The binder covers a helical surface on a Neisseriaceae branched-chain amino acid ABC transporter, where hydrophobic side chains lie among acidic residues and arginines.

The target sequence, possibly a single domain of the protein: MAEDKQNAAYENALRQLDELIAHLRSSGEVSCAVAEQEDLMLIRLADLKIDLRPNDEKAIADIDRFYRRHLGDGK

The starting binder, a nanobody (VHH): EVQLVESGGGLVQPGRSLTLSCAASGFTISTYTLGWYRQAPGKQRELVAAIGRDHTNYADSVKGRFTISRDNAKNSIYLQMNSLRPEDTALYYCAWLDSGDDAKMYWGQGTQVTVSS

Predicted starting complex, target first:
């Protein structure tokens, strides 16, 4: 039961990472300050996509919080 | 309180090496992505190298010469800079992207690297 919830949150986080990466690549921001942030963010998202584990609870929560703020559930 | 403190900069001759250090406090670096940026006078700040859990990235201009590393026990990242060139002269910053609320960037105060004959 705890593993089922953990796996569901993990699979959702992987989907959220894909959507975030696609969004950042399509946004086309050109300002230098935004470019600094986007460079490191894309690197972090790609790294998480490779290394995220189901028991990385803080990372999964951080991904969800960032996703909801920037892509949202209809906001 | 999040702090990033860079050290290890200095004046060196072309072709020599330096190691920069960044000690982090206020958060644990082990699963995060951190980077080294640099800013030369009159230029925009640019990413030099980034390190995640097991993945590294480098600017094309430093590939093969610079190596980023992490020591989780010391809560620190490092930048080994070999074969230094005058164009590497810059203020070097450690950076952490807190991917929580607003993807806030945290910056150190910087350490100066000057490569001159």
């Amino acid at each position: 039961m705890a593993e089922d919830k953990q796996n569901a949150a993990y699979e959702n986080a992987l989907r959220q990472l894909d959507e975030l990466i696609a969004h950042l690549r399509s946004s086309g921001e050109v300002s230098c300050a935004v470019a600094e942030q986007e460079d490191l963010m894309l690197i972090r998202l790609a790294d998480l996509k490779i290394d995220l584990r189901p028991n990385d609870e803080k990372a999964i929560a951080d991904i969800d919080r960032f996703y909801r703020r920037h892509l949202g559930d209809g906001k | 309180e999040v702090q990033l403190v860079e050290s290890g900069g200095g004046l060196v001759q072309p072709g020599r090496s330096l190691t920069l250090s960044c000690a982090a406090s206020g958060f644990t670096i082990s699963t995060y992505t951190l980077g080294w940026y640099r800013q030369a006078p009159g230029k925009q700040r640019e990413l030099v190298a980034a390190i995640g859990r097991d993945h590294t990235n480098y600017a094309d201009s430093v590939k093969g010469r610079f190596t980023i590393s992490r020591d989780n026990a010391k809560n620190s990242i490092y930048l080994q800079m070999n074969s230094l060139r005058p164009e590497d002269t810059a203020l070097y910053y450690c950076a952490w992207l807190d991917s929580g609320d607003d993807a806030k960037m945290y910056w150190g105060q910087g350490t100066q690297v000057t490569v001159s004959s």

Numbering is sequential along each chain and follows no antibody scheme. All structures and outcomes are computed rather than measured, with binding predicted from a model's score for the interface. Each mutant is built on and compared with the running best, initially the starting binder.

## D101E

What does D101E do in CDR3, where D101 forms a backbone hydrogen bond with target R69?

Predicted binding is unchanged, and the substitution is set aside. The glutamate only grazes target R65 and R69, suggesting that the lost bond matters little.

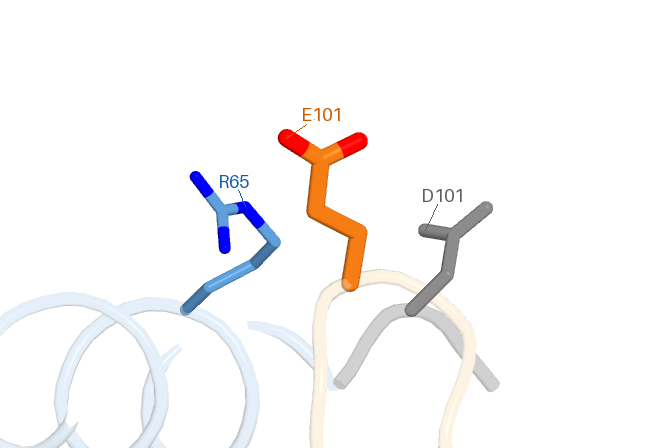
D101E near target R65, with the old binder laid onto the new pose, the old side chain gray, the new one orange and target residues blue. Here and below, any dashes link polar atoms that lie close in one sampled model; the text follows the consensus of the predictions, so the two can differ.

## G100A and D102Q

Binder G100 skims target F66, while D102 forms a salt bridge with target R69. How does G100A with D102Q compare?

The mutant is level by the score and is not kept. A100 finds no steady partner and Q102 only brushes target R69, so the bridge seems dispensable in this background.

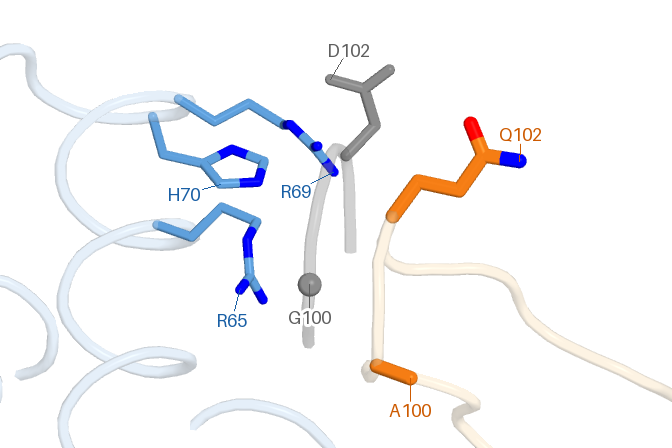
G100A and D102Q with target R65, R69 and H70.

## G35V

In CDR1, G35 is just within reach of target L40. What happens with G35V?

Predicted binding is reduced. The mutant cannot be placed reliably on the target, leaving no contacts to interpret, though a branched side chain may crowd this spot.

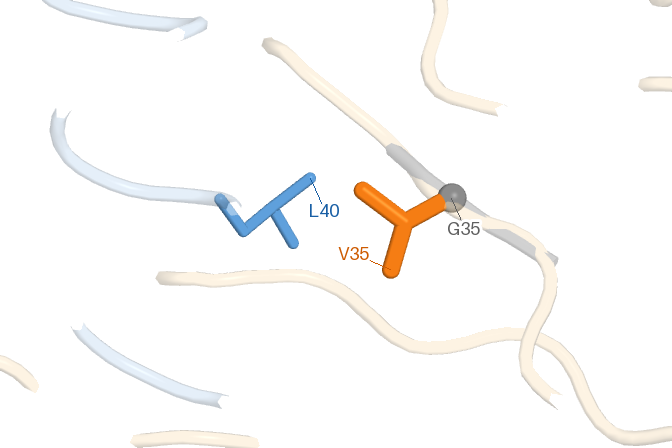
G35V laid onto the earlier design's pose, beside target L40.

## A103M

Binder A103 rests against target F66 and forms a backbone hydrogen bond with target Q37. Does A103M make a difference?

It is computed to be neutral, and alanine stays. Methionine reaches target M41 as well as F66, but the backbone bond goes and contacts shift elsewhere, so gains and losses may cancel.

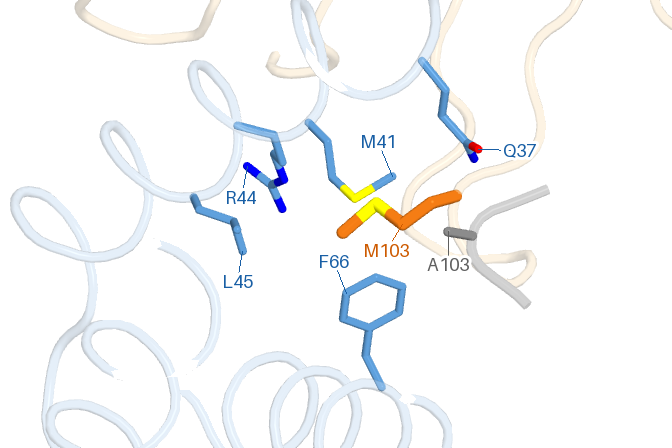
A103M among target Q37, M41, R44, L45 and F66.

## A50L and N57I

In CDR2, A50 and N57 both lie against target I43. What follows from A50L with N57I?

The pair is computed to be unfavorable, and no dependable pose emerges. The added bulk may not fit beside target I43, but neither substitution can be blamed alone.

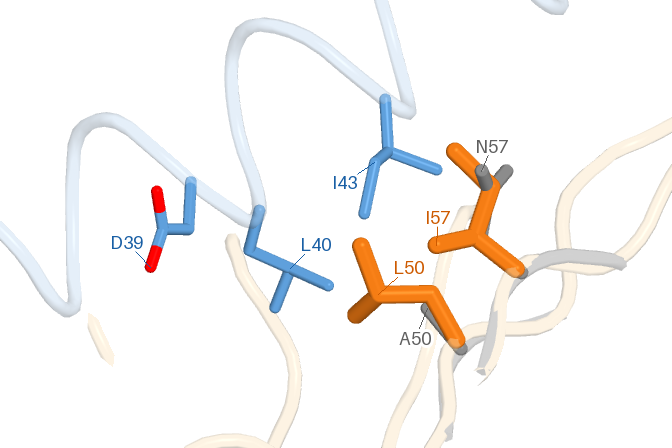
A50L and N57I laid onto the earlier design's pose, with target D39, L40 and I43.

## A103L

What about A103L, replacing the same alanine beside target Q37 and F66?

Predicted binding is unchanged, so the starting binder remains the running best. Leucine keeps the backbone bond to target Q37 and adds target M41, while binder T31 and T33 lose contact with target R44. Again, extra packing seems to be offset elsewhere.

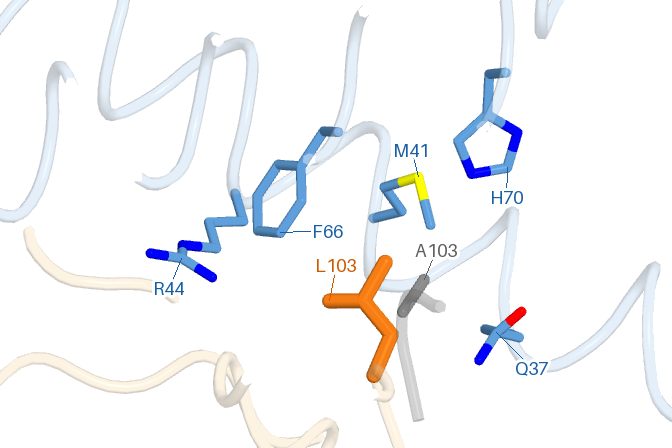
A103L with target Q37, M41, R44, F66 and H70.

## S99F

In CDR3, S99 hydrogen-bonds to target R44. How does S99F fare?

Predicted binding is greatly improved, and this mutant becomes the running best. The ring settles against target L45, L48, I63 and F66. Burying an aromatic side chain in this hydrophobic pocket probably outweighs the serine's polar bond, for which water competes. Elsewhere, binder G100 gains a backbone hydrogen bond with target R65, and the salt bridge of binder R53 moves from target D56 to D51.

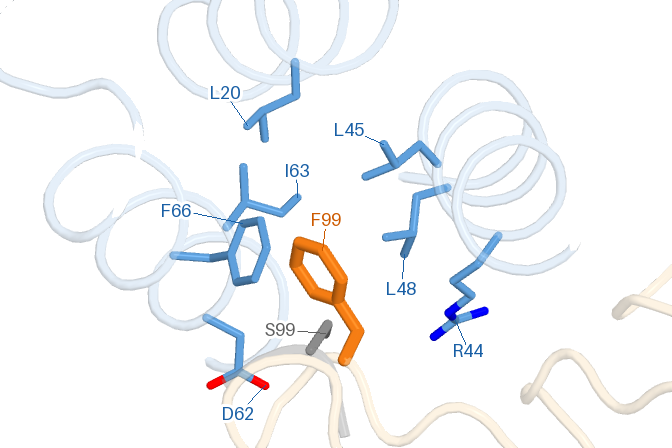
S99F with target L20, R44, L45, L48, D62, I63 and F66.

## A95G and L97F

Binder A95 lightly touches target L40, and L97 sits against target L40 and M41. What is the effect of A95G with L97F?

The mutant is inferior by the score. G95 stays marginal, while F97 trades target L40 for F66, and binder F99 loses target L48 and I63. The new ring may unseat its neighbor, although the glycine could also contribute.

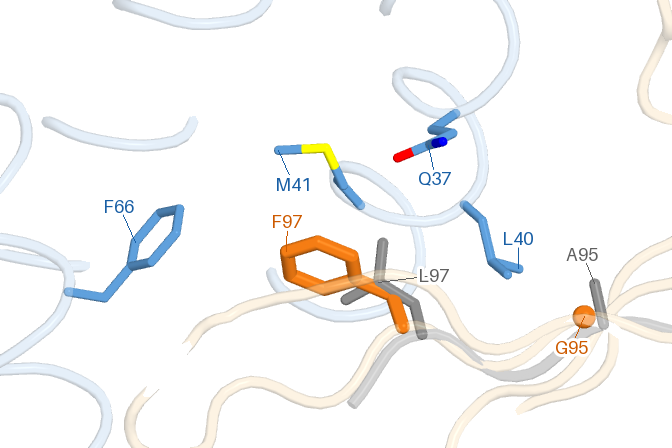
A95G and L97F with target Q37, L40, M41 and F66.

## Y32M and L97N

Binder Y32 now only grazes target R44, while L97 covers target L40 and M41. What do Y32M and L97N do together?

Predicted binding is reduced. Both new residues keep those partners, but binder F99 slips from target L48. A polar amide on a hydrophobic patch is a plausible cost, though its effect is not isolated.

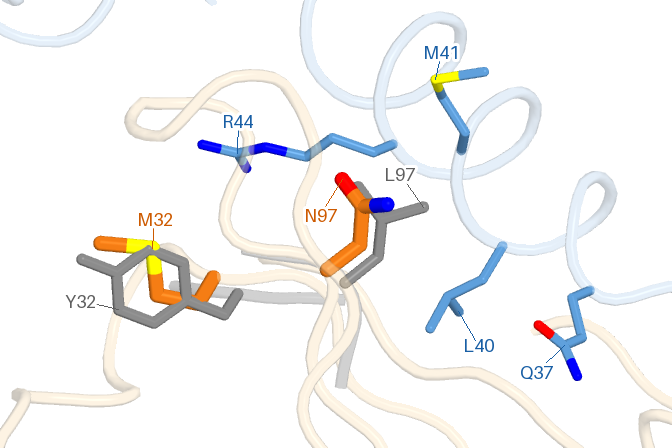
Y32M and L97N with target Q37, L40, M41 and R44.

## D54R

In CDR2, D54 lies close to another acid, target D51. What comes of D54R?

It is computed to be favorable and joins S99F in the running best. Arginine forms a salt bridge with target D51, makes a backbone hydrogen bond with target D47, and lies along both and target I50. Binder H55 also engages target A46 and D47. Relief of charge repulsion and added packing probably both help.

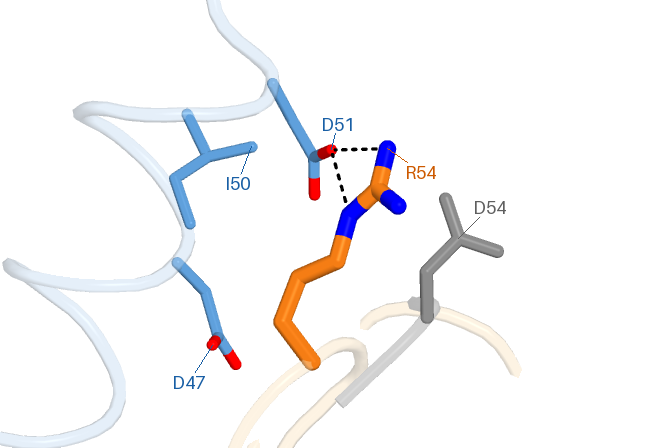
D54R beside target D47, I50 and D51.

## N57A and D102G

Binder N57 now skims target D39 and I43, while D102 pairs with target R69 and hydrogen-bonds to target H70. Where does N57A with D102G rank?

It is inferior by the score. A57 and G102 make only glancing contact, and binder G100 loses its bond to target R65. Lost polar contacts or a looser CDR3 could be responsible, but N57A may share the blame.

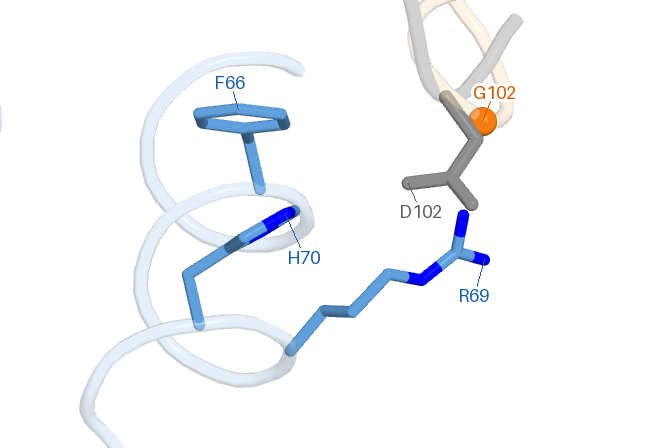
D102G with target F66, R69 and H70.

## L97V

With binder L97 lying on target L40 and M41, what does L97V do alone?

Predicted binding is reduced. Valine keeps target L40 and touches R44 but gives up M41, and several CDR2 contacts rearrange. The shorter side chain apparently cannot span the patch that leucine covers.

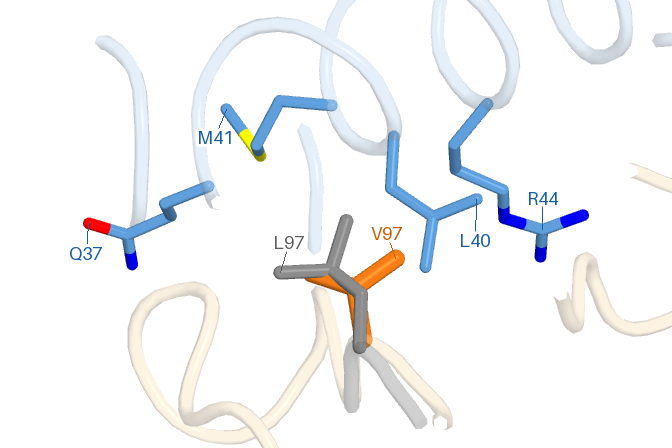
L97V with target Q37, L40, M41 and R44.

## R53Q

Binder R53 has a salt bridge with target D51 and a backbone hydrogen bond with target D47. Does R53Q matter?

The mutant is about equal by the score, and arginine is retained. Glutamine keeps only the backbone bond. The bridge may be redundant while binder R54 also pairs with target D51.

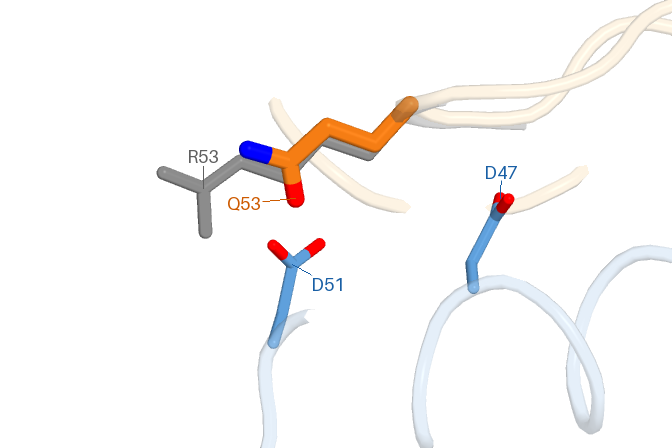
R53Q beside target D47 and D51.

## A50W and G100Y

Binder A50 now makes faint contact with target L40 and I43, and G100 has its backbone bond to target R65. What results from A50W with G100Y?

The pair is computed to be strongly unfavorable, with no trustworthy pose to inspect. Either large ring might clash where a tiny residue fits, or CDR3 might lose a useful conformation.

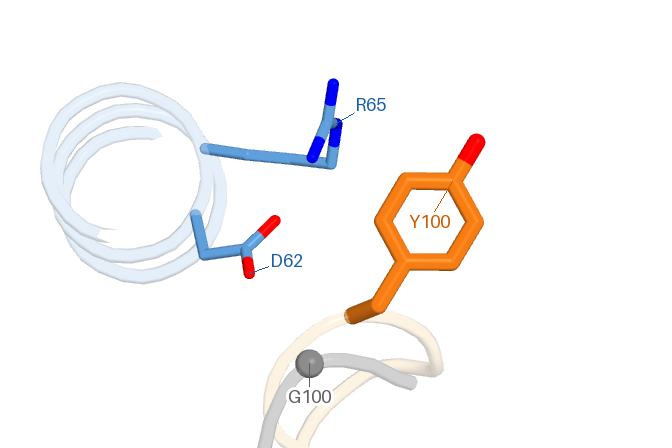
G100Y with target D62 and R65.

## R54W and N57K

Binder R54 lies along target D47, I50 and D51, forming a salt bridge with the last, while N57 hardly reaches target D39 and I43. How does R54W with N57K compare?

The mutant is superior by the score, and both substitutions are carried forward. W54 preserves the packing and backbone bond and hydrogen-bonds to target D51, while K57 gains a salt bridge with target D39. The broad ring, the new charge pair or both may explain the gain.

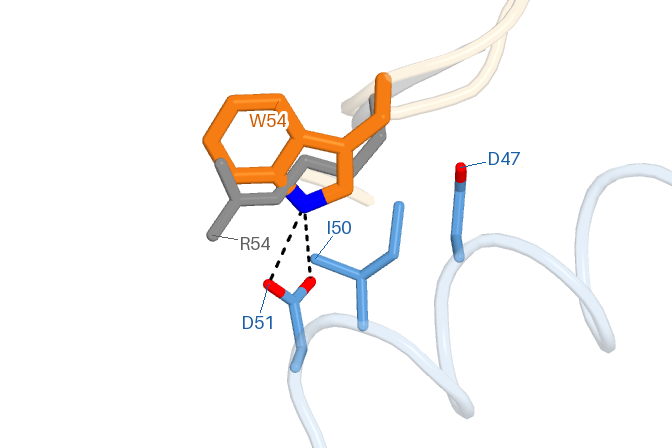
R54W beside target D47, I50 and D51.

## G52R

In CDR2, G52 lies at the edge of contact with target I43 and D47. What does G52R bring?

Predicted binding is sharply reduced. Arginine does form a salt bridge with target D47, but binder R53 loses its backbone bond to that residue and its packing on target D51, and binder T33 leaves target L40. Fitting in the long side chain probably displaces the surrounding loops.

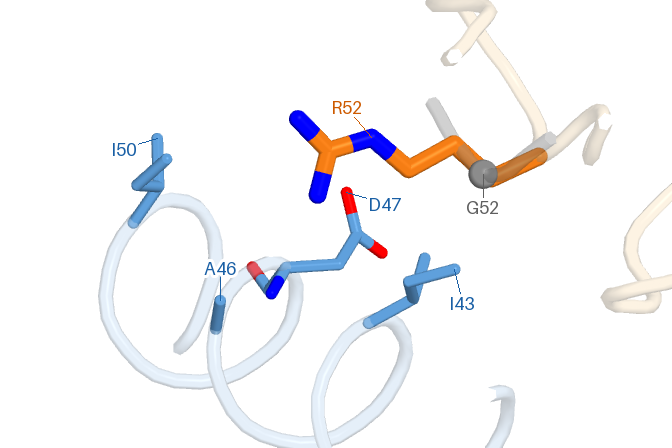
G52R with target I43, A46, D47 and I50.

## T33I

In CDR1, T33 nestles against target L40, I43 and R44. How does T33I turn out?

It is computed to be unfavorable. Isoleucine touches the same residues, and the only loss is between binder H55 and target I43. The contacts do not clearly explain this result.

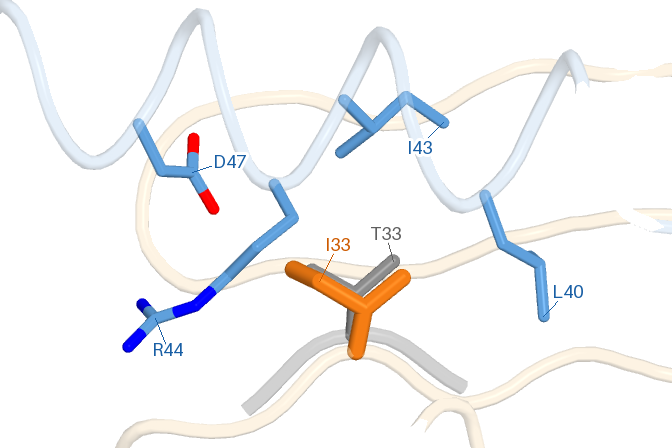
T33I with target L40, I43, R44 and D47.

## A103W

Binder A103 still contacts target Q37 and F66. What happens with A103W?

The mutant is inferior by the score. Tryptophan spreads over target M41, R44, L45 and F66 but drops the backbone bond to Q37, while binder F99 loses target M41 and L45. The rings probably compete for space. The tolerated methionine and leucine are smaller, and those mutants lack F99.

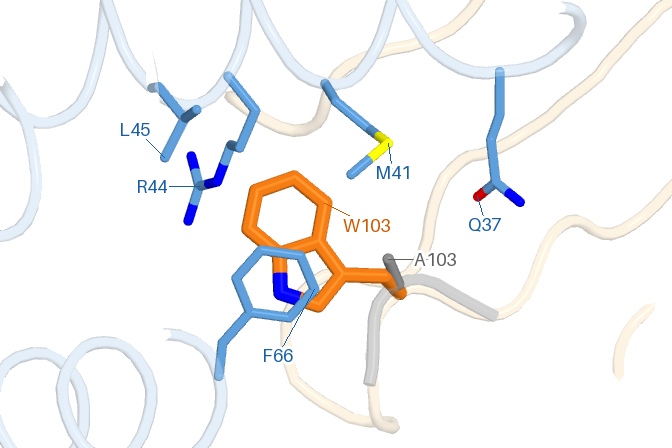
A103W among target Q37, M41, R44, L45 and F66.

## L34V

Binder L34 has only marginal contact with target L40. What is the effect of L34V?

Predicted binding is reduced. Valine is equally marginal, but neighboring T33 loses its packing on target R44. The effect may be indirect, through the way this position supports CDR1.

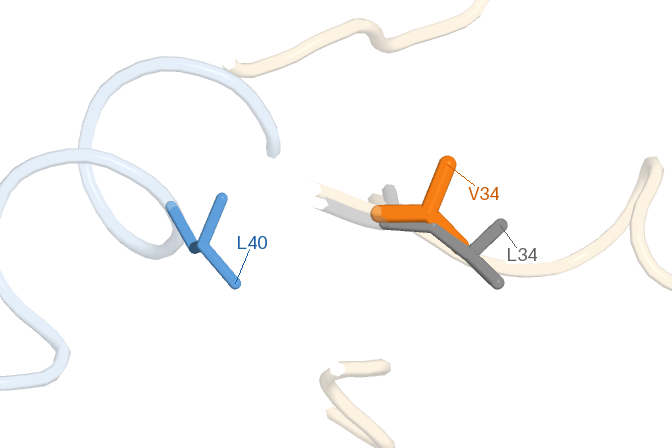
L34V near target L40.

## What this target wants from a binder

The best design overall carries S99F, D54W (by way of arginine) and N57K. It is far superior to the start by the score, and its interface is modelled with confidence.

Its sequence: EVQLVESGGGLVQPGRSLTLSCAASGFTISTYTLGWYRQAPGKQRELVAAIGRWHTKYADSVKGRFTISRDNAKNSIYLQMNSLRPEDTALYYCAWLDFGDDAKMYWGQGTQVTVSS

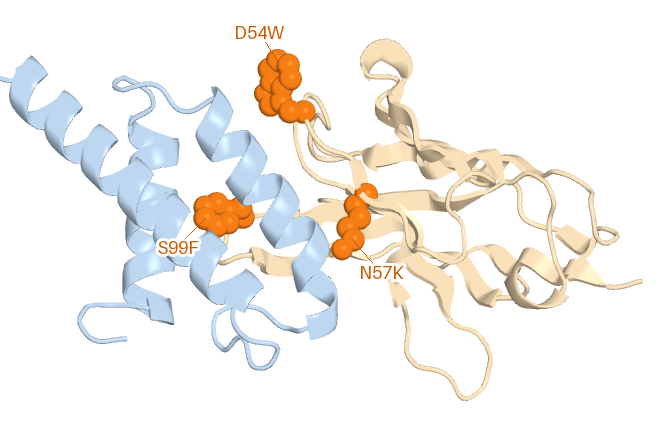
The final complex, with the target pale blue, the binder pale orange and the side chains that differ from the start as orange spheres.

Above all, the predictions favor phenylalanine at binder position 99, filling the pocket of target M41, L45, L48, I63 and F66. Beside it, they prefer leucine at binder position 97, spanning target L40 and M41, while alanine suffices at 103.

Along the target's acidic stretch of D39, D47 and D51, they favor a large, non-acidic residue at binder position 54 that can both pack and donate a hydrogen bond. Tryptophan there ranks highest in combination with lysine at 57, which pairs with target D39.

The rest of the modelled interface includes binder T33 on target L40, I43 and R44, binder D102 on target R69 and H70, and framework residues Y37, R45 and W107 around target E36.

The predictions argue against enlarging binder G35 or G52, swapping T33 or L34 for similar shapes, and crowding F99. Bulk at binder position 50 is also suspect, though it appears only in paired substitutions. A new contact tends to improve predicted binding only when its neighbors stay well seated.